The target is a DUF1617 family protein.

Target sequence: MKKQLKNSEMVVMVQNLRPLLQLRNKIGYIAARNFRMLSTALTEYEAFKHDLINKYGEPDKDESGNETGTISIKVGSPNFKAFCDELAPFNEMEHEVELMTAKYEDTIGCLSGEEILLLDWMLED

Starting nanobody, numbered sequentially along the chain: QLQLQESGPGLVKPSETLSLTCTVSGGIINLFGDYWSWIRQPPGKGLEWIGHIYHSGRTYYNPSLKNRVTISVDTSKNQFSLKLSSVTAADTAVYYCARGFYLSASPDSRGQGTLVTVSS

In silico complex, binder last:
């Protein structure tokens, strides 16, 4: 099935698929294939986002000025605005992606109702 | 279950290169969206982010350390490594490896840590 998807939508879809990659059944197989297709489409978006984090990011610090062990861009800062402004056009760029579908019956006993709702975009009767 | 384990020499001489390996089990090191970090905690001080390597192989380093740091991945062994060159006593710390996902501000998994002492 071919779909027109924004980079921002594909990021959410990838996040929702990631926990399913541990499943050893038909749903796990279809999740892995769709994960690969979406990941491939996101390759350049991810590289660009990473470059922006490198450009605007700095070691994150706690209330006492000690580094937390992560990198961040301070919300409300000029660098955060610049990061968001530069990333925004790429969030909205669309790609045609070919996705594999599963049947709702294949989820019985393997996905929760909440997981089924999150993955509705790959399920069919 | 994802597990991370640091390994390497506990003692390194000044001016030499500190070399550590993180072995990842229960997960795949080159999975899309994952980044793999090195973090350290000098005695009596807070955590210091060293750098990370993204699933694509792209690296980002703490600017204060960037000229001395190399982070790399060996996908065949499911491992990533740290090399920190020209060490001094200031590099004595507990070193941690960690995993995060690119939309998360913080790592979601961390190893137990390994003490590296820089001493002659």
């Amino acid at each position: 099935m071919k779909k027109q998807l924004k980079n921002s939508e594909m990021v959410v879809m990838v996040q929702n698929l990631r926990p399913l990659l541990q499943l050893r059944n038909k749903i796990g197989y279809i999740a892995a294939r769709n994960f690969r297709m979406l990941s491939t489409a996101l390759t350049e978006y991810e590289a660009f986002k990473h470059d922006l984090i490198n450009k605007y990011g700095e070691p994150d610090k706690d209330e006492s000025g000690n580094e937390t062990g992560t990198i961040s861009i301070k919300v409300g800062s000029p660098n955060f605005k610049a990061f968001c402004d530069e990333l925004a056009p790429f969030n909205e760029m669309e790609h045609e992606v070919e996705l594999m579908t599963a049947k709702y019956e294949d989820t019985i006993g393997c996905l929760s109702g909440e997981e089924i709702l999150l993955l509705d975009w790959m399920l069919e009767d | 279950q994802l597990q991370l384990q640091e390994s390497g020499p506990g003692l390194v001489k000044p001016s030499e290169t500190l070399s550590l390996t993180c072995t990842v089990s229960g997960g795949i090191i080159n999975l899309f969206g994952d980044y793999w970090s090195w973090i350290r905690q000098p005695p009596g001080k807070g955590l210091e982010w060293i750098g990370h390597i993204y699933h694509s192989g792209r690296t980002y380093y703490n600017p204060s350390l960037k000229n001395r740091v190399t982070i790399s991945v060996d996908t065949s062994k499911n491992q990533f490594s740290l090399k920190l060159s020209s060490v001094t006593a200031a590099d004595t710390a507990v070193y941690y490896c960690a995993r995060g996902f690119y939309l998360s501000a913080s790592p979601d998994s961390r190893g137990q840590g390994t003490l590296v002492t820089v001493s002659s």

All structures and binding effects described here are computed rather than measured, and they may be mistaken.

## Variant 1: A105L

A105L enlarges a small side chain in the binder's CDR3. The starting design has no reliable placement on the target, so no contacts can be assigned to A105. The replacement is favored by the calculation, and this variant becomes the template, the design on which further replacements are made. L105 rests against target I53 and S72, probably supplying a nonpolar contact that alanine is too short to make.

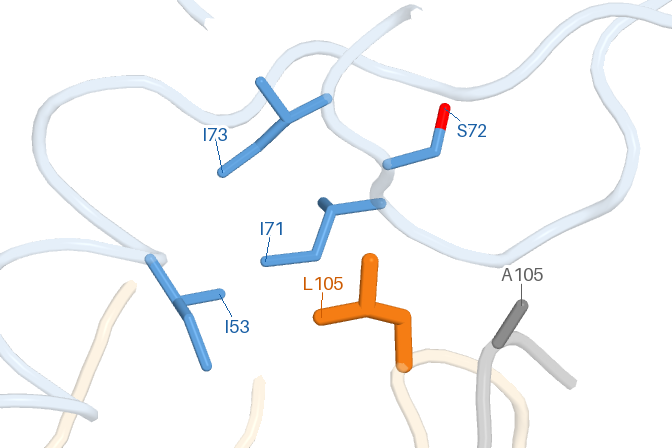
A105L beside target I53, I71, S72 and I73, with the old side chain in gray, the new one in orange and target residues in blue. Each close-up shows one of several predicted models, with close polar atoms joined by dashes; the text counts only contacts that most of the models share.

## Variant 2: Y102S

Y102S removes a CDR3 ring that lies against target E46 and H50. The change is predicted to be tolerated, with no clear gain or loss, and the template keeps tyrosine. S102 still contacts target H50 and forms hydrogen bonds to both H50 and E46, which may compensate for the lost aromatic surface.

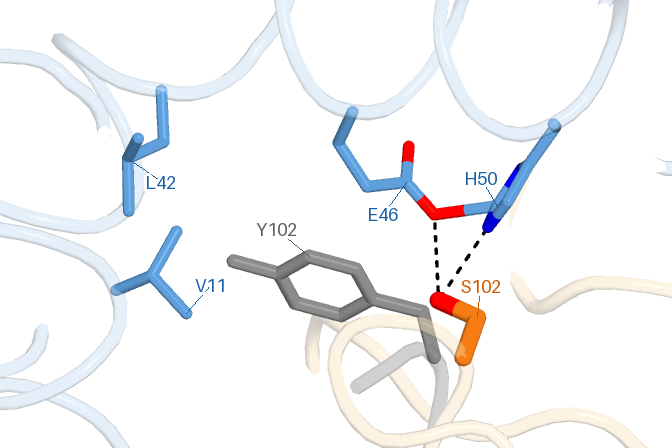
Y102S with target V11, L42, E46 and H50.

## Variant 3: L31V/F32P/Y54N/P107G

In the binder's CDR1, L31 contacts target L21 and F35, while F32 lies against target F35, S39, L42 and E46. Binder Y54 in CDR2 meets target H50, and P107 in CDR3 grazes target T70. Replacing them together is strongly disfavored by the calculation, and the binder loses its defined placement. Loss of the F32 ring and the backbone constraint of proline are plausible causes, although the individual effects cannot be separated.

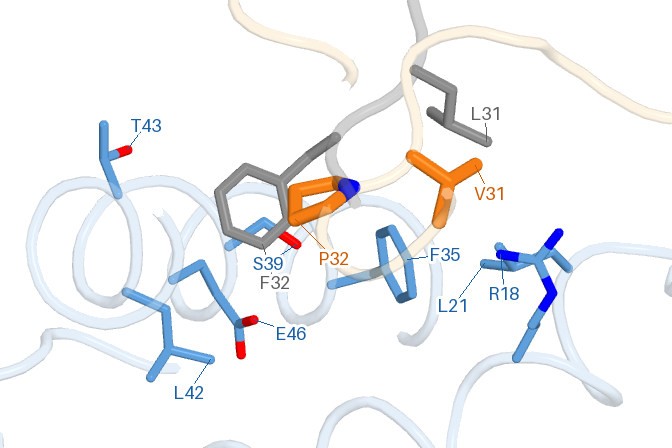
F32P and L31V near target L21, F35, S39, L42 and E46.

## Variant 4: F32V/H55Y/L103N/L105E

Besides F32, this variant replaces binder H55 in CDR2, which hydrogen-bonds to target E46, and two CDR3 leucines. L103 contacts target V11 and Q15, and L105 contacts target I53 and S72. The result is a much poorer predicted binder that cannot be positioned reliably. Shrinking F32 and making both leucines polar probably strips hydrophobic contact from several parts of the interface at once.

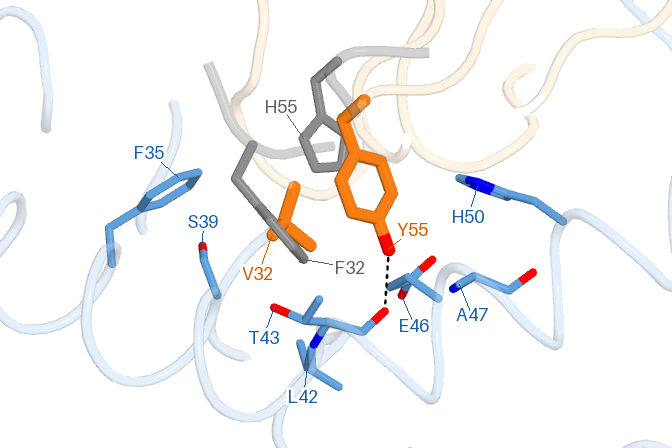
F32V and H55Y with target F35, L42, E46 and H50.

## Variant 5: Y54K/R58S/L105F/S106Y

In the template's CDR2, Y54 contacts target H50 and R58 forms a salt bridge with target D51. In CDR3, L105 rests on target I53 and S72, and S106 brushes target T70. The calculation disfavors this combination and yields no dependable complex. Serine cannot maintain the salt bridge, and the new aromatic side chains may fit poorly, but neither explanation is tested alone.

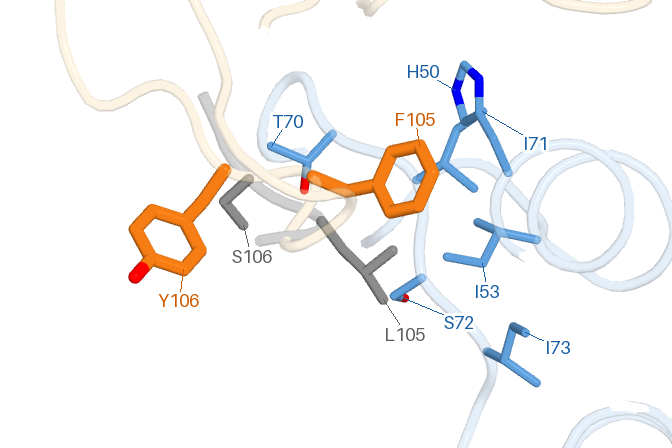
L105F and S106Y near target I53, T70, I71 and S72.

## Variant 6: L31P/F32L/R58Y/S106L

These replacements affect the binder's L31 and F32 contacts around target F35, its R58 salt bridge to target D51 and its marginal S106 contact with target T70. They are predicted to be severely damaging, and the binding orientation becomes uncertain. Leucine keeps position 32 hydrophobic, but that does not suffice here, perhaps because the neighboring proline distorts CDR1 while the charge at position 58 is also lost.

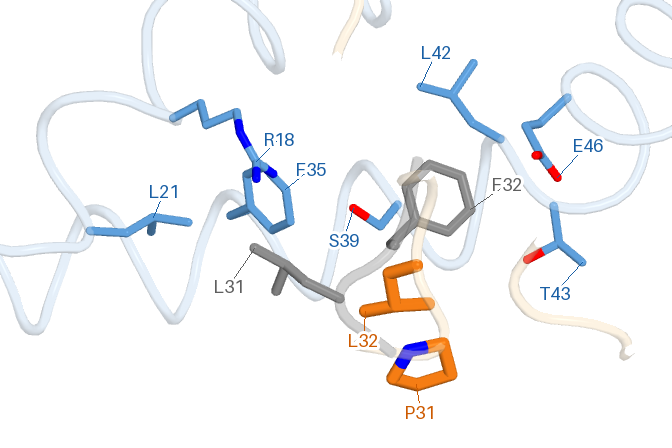
F32L and L31P, laid onto the template's pose, with target L21, F35, S39 and L42.

## Variant 7: D34N/H55G/R58I/L103R

Binder D34 in CDR1 pairs with target R18, H55 bonds to target E46, and R58 pairs with target D51. Binder L103 lies against target V11 and Q15. The variant is a far poorer predicted binder, with no well-defined docking position. The replacements remove polar groups that complement the target's charges and put arginine at a site next to a nonpolar target residue, either of which could contribute.

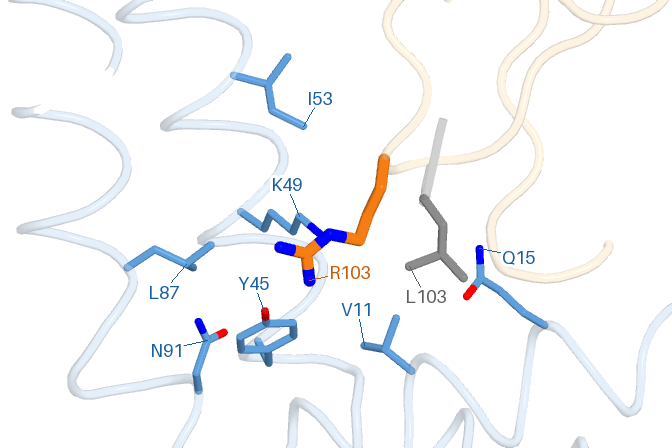
L103R, superimposed on the template's pose, among target V11, Q15, Y45, K49 and I53.

## Variant 8: I28L/Y102S/S104T/P107I

Binder I28 in CDR1 and S104 in CDR3 make no consistent target contact. Y102 lies against target E46 and H50, and P107 only grazes target T70. With these replacements the modelled interface improves greatly, and the variant becomes the new template.

I107 now sits against target T70, and S102 contacts and hydrogen-bonds to target H50. L28 and T104 lightly touch target R18 and Q15, respectively. Elsewhere, binder Y60 exchanges its hydrogen bond to target D51 for bonds to the backbone of target N54 and G57, and settles against G57. Because Y102S alone is roughly neutral, the gain probably depends on the other replacements or on their combination with it.

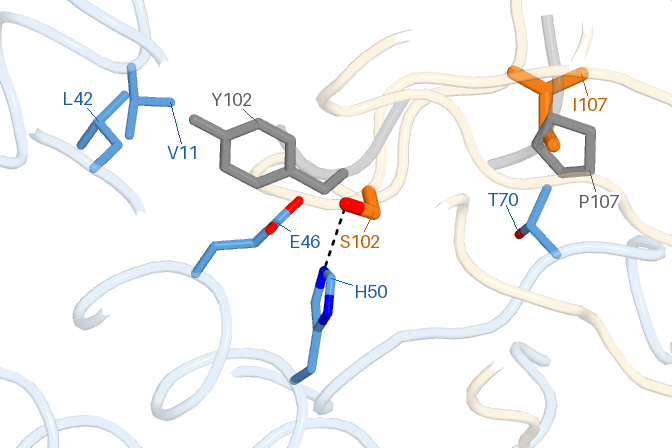
Y102S and P107I with target E46, H50 and T70.

## Variant 9: T104H

T104H puts a ring at a CDR3 position that only brushes target Q15. The calculation strongly disfavors it. H104 makes fuller contact with Q15, and binder S102 gains a hydrogen bond to target E46. However, binder Y54 loses its bond to target N54, and binder Y60 and F101 no longer rest against target G57 and V14, respectively. The larger side chain may gain its local contact by displacing the binder from others.

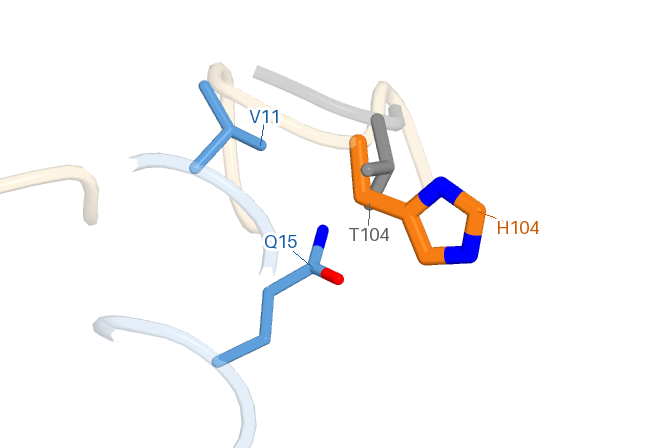
T104H beside target V11 and Q15.

## Variant 10: S102G

S102G deletes the CDR3 side chain that contacts and hydrogen-bonds to target H50. The modelled interface deteriorates sharply. G102 only skims target H50 and I53, and binder Y60 loses its packing against target G57. Since tyrosine and serine perform similarly in the earlier template, this position probably needs a side chain against H50 more than it needs the particular hydrogen bond. Glycine may also make the loop too flexible.

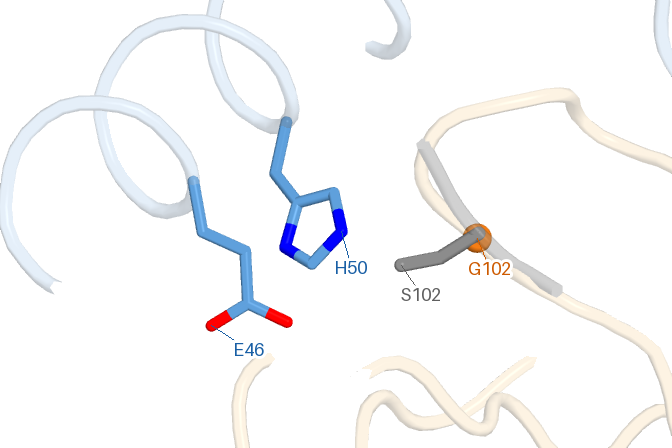
S102G beside target E46 and H50.

## Variant 11: H55L/T59G/R99H/F101S

In the binder's CDR2, H55 bonds to target E46 and the T59 backbone bonds to target N54. In CDR3, R99 lies near the similarly charged target R18, and F101 covers target V11, V14 and Q15. This set is predicted to be highly damaging and leaves no trustworthy binding geometry. Any relief of charge repulsion at position 99 is apparently outweighed, possibly by loss of the F101 ring and the H55 hydrogen bond.

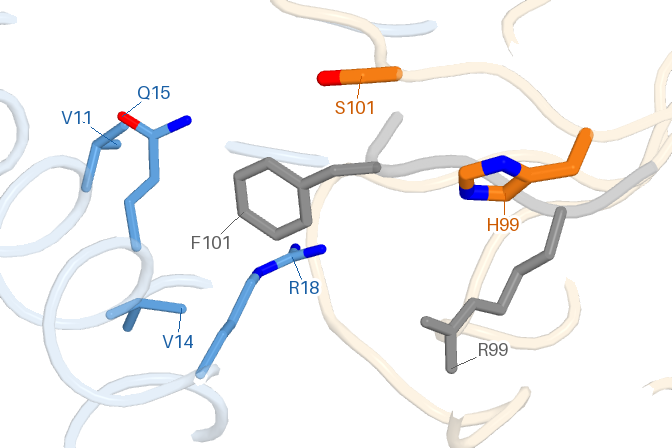
F101S and R99H with target V11, V14, Q15 and R18.

## Variant 12: F101E/S102L/S106G/I107P

All of these replacements fall in CDR3, where F101 covers target V11, V14 and Q15, S102 bonds to target H50, S106 grazes target Q15 and I107 meets target T70. A much poorer predicted binder results, and its placement is unresolved. Glutamate probably suits the target's valines badly, while returning position 107 to proline may undo part of the gain in variant 8.

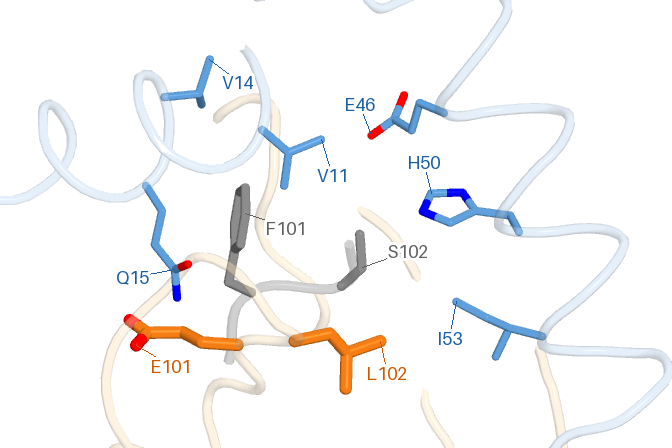
S102L and F101E, laid onto the template's pose, with target V11, V14, Q15, E46 and H50.

## Variant 13: F101D

F101D changes only the binder ring that covers target V11, V14 and Q15. This replacement is strongly disfavored by the calculation. D101 makes no persistent target contact. Binder L103 leaves target E46 and K49 for Q15, and binder Y60 loses its packing on target G57, although framework W49 gains a backbone hydrogen bond to target E67. A short, charged side chain seems unable to substitute for an aromatic one on this largely nonpolar helical patch.

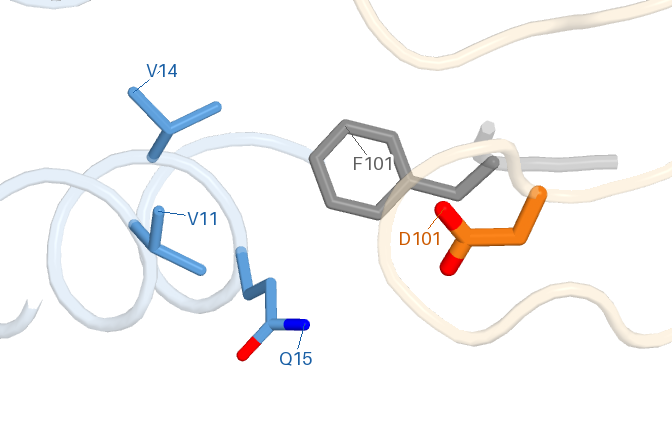
F101D facing target V11, V14 and Q15.

## Variant 14: Y60P

Y60P replaces a CDR2 tyrosine that bonds to the backbone of target N54 and G57 and lies against both, as well as target I71. The modelled interface deteriorates substantially. P60 retains contact only with N54. Binder H55 disengages from target E46 and binder F101 from target V14, while binder S102 gains a bond to E46. Proline lacks tyrosine's reach and hydroxyl group, and the distant losses suggest that Y60 helps orient the whole binder.

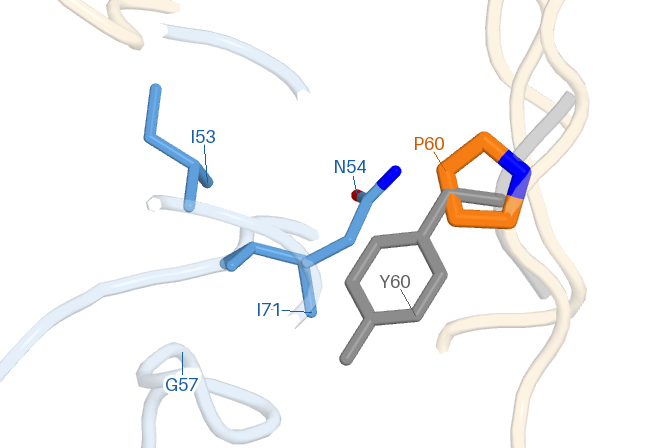
Y60P with target I53, N54, G57 and I71.

## Variant 15: F32E

In the current template, binder F32 sits among target V14, F35, S39, L42 and E46. Replacing it with glutamate is predicted to be very damaging, enough on its own to leave the binder without a reliable placement. The likely reason is that a carboxylate is costly to bury among hydrophobic residues and would also be repelled by target E46.

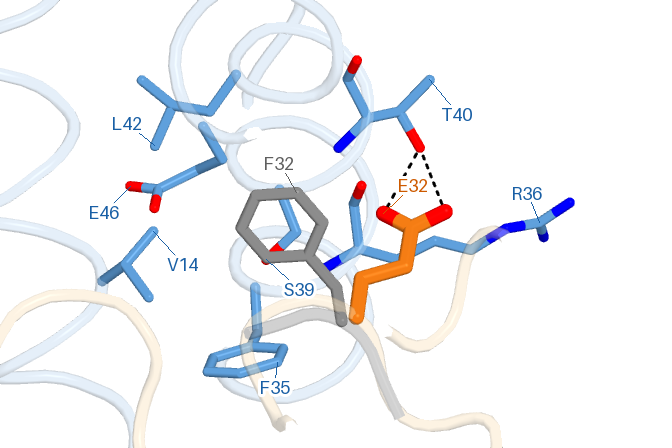
F32E among target V14, F35, S39, L42 and E46.

## Variant 16: L28V/Y54R/R58L/Y60G

Binder L28 grazes target R18, and Y54 contacts target H50 and bonds to target N54. Binder R58 engages target D51 and the A47 backbone, while Y60 spans target N54, G57 and I71. The calculation heavily disfavors this variant.

R54 keeps the H50 contact and forms a salt bridge with target E46, but V28 and L58 make no lasting contact, and G60 scarcely reaches target N54. Binder H52 and F101 gain contacts with target H50 and R18, respectively, whereas binder H55 and S102 lose their bonds to target E46 and H50. The new interactions apparently cannot offset these losses.

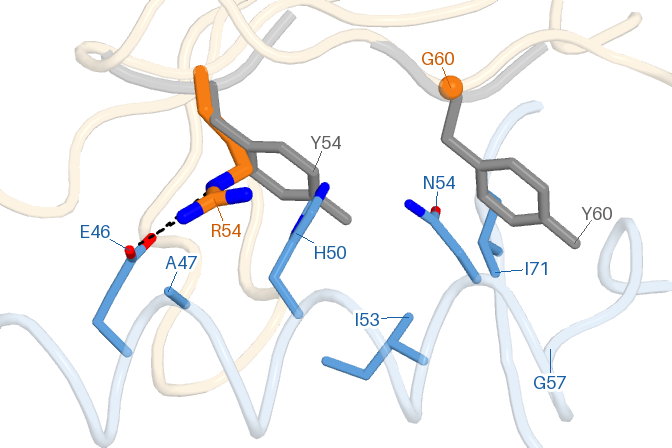
Y54R and Y60G with target E46, H50, N54, G57 and I71.

## Variant 17: H52R

H52R lengthens a CDR2 side chain that rests against target I71. The variant is a far poorer predicted binder. R52 gives up I71 and hydrogen-bonds to target N54, while binder Y54 and Y60 lose their own bonds to that residue and binder F32 loses contact with target V14. New contacts form from binder Y54, F101 and S102 to target H50, R18 and E46, respectively. Arginine may compete for N54 and disrupt a better-fitting network around it.

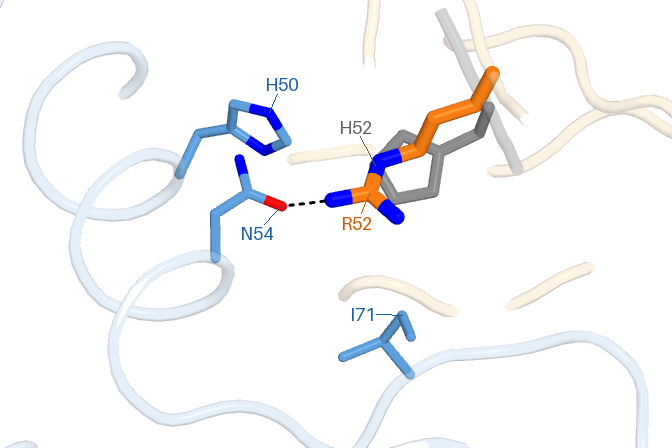
H52R beside target H50, N54 and I71.

## Variant 18: D34Y/H52A/Y54Q/F101Q

Binder D34 pairs with target R18, H52 meets target I71, Y54 engages target H50 and N54, and F101 covers target V11, V14 and Q15. Their joint replacement is predicted to be severely damaging, and no convincing complex emerges. Losing a salt bridge together with ring contacts probably undermines all three CDRs, though the share of each replacement is unknown.

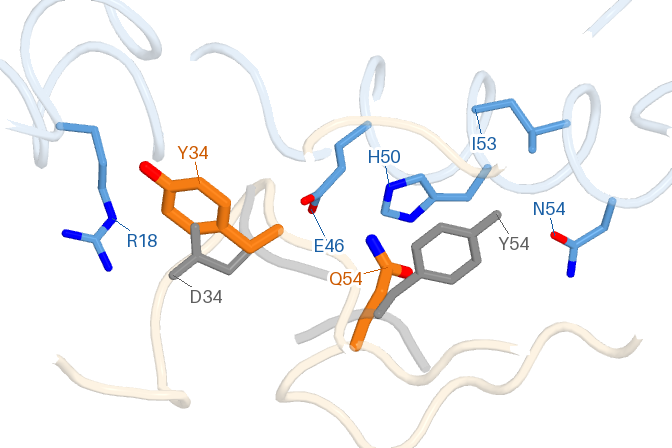
Y54Q and D34Y, superimposed on the template's pose, with target R18, E46, H50 and N54.

## Final design and target preferences

The best design overall is variant 8, which carries I28L/Y102S/S104T/A105L/P107I relative to the start. It is a far better predicted binder than the starting nanobody, and its interface is modelled with confidence.

Final sequence: QLQLQESGPGLVKPSETLSLTCTVSGGLINLFGDYWSWIRQPPGKGLEWIGHIYHSGRTYYNPSLKNRVTISVDTSKNQFSLKLSSVTAADTAVYYCARGFSLTLSIDSRGQGTLVTVSS

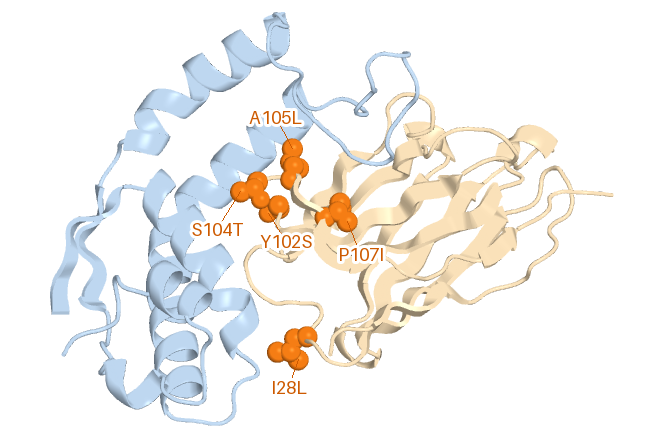
The final complex, with the target in pale blue, the binder in pale orange and the side chains that differ from the start as orange spheres.

The predictions favor hydrophobic side chains at separate points on this target. Binder F32 occupies the patch around target V14, F35 and L42, F101 covers target V11 and V14, and L105 meets target I53 and I71. Single replacements support each of these choices. Binder L103, against target V11, E46 and K49, and I107, against target T70, fit the same pattern but are tested only in combinations.

Along the target helix from E46 to N54 and the loop beyond it, the predictions favor side chains that combine close fit with polar groups. These are tyrosine at binder position 60, histidine rather than arginine at 52, and serine at 102, where tyrosine is comparable in the earlier template. Combined replacements also suggest keeping binder Y54 and H55, along with the salt bridges from binder D34 to target R18 and from binder R58 to target D51.

The predictions disfavor acidic residues at binder positions 32 and 101, proline at 60, glycine at 102 and histidine at 104. As T104H and H52R suggest, a larger side chain that gains a local contact can still give a much poorer predicted binder if it disturbs the surrounding interface.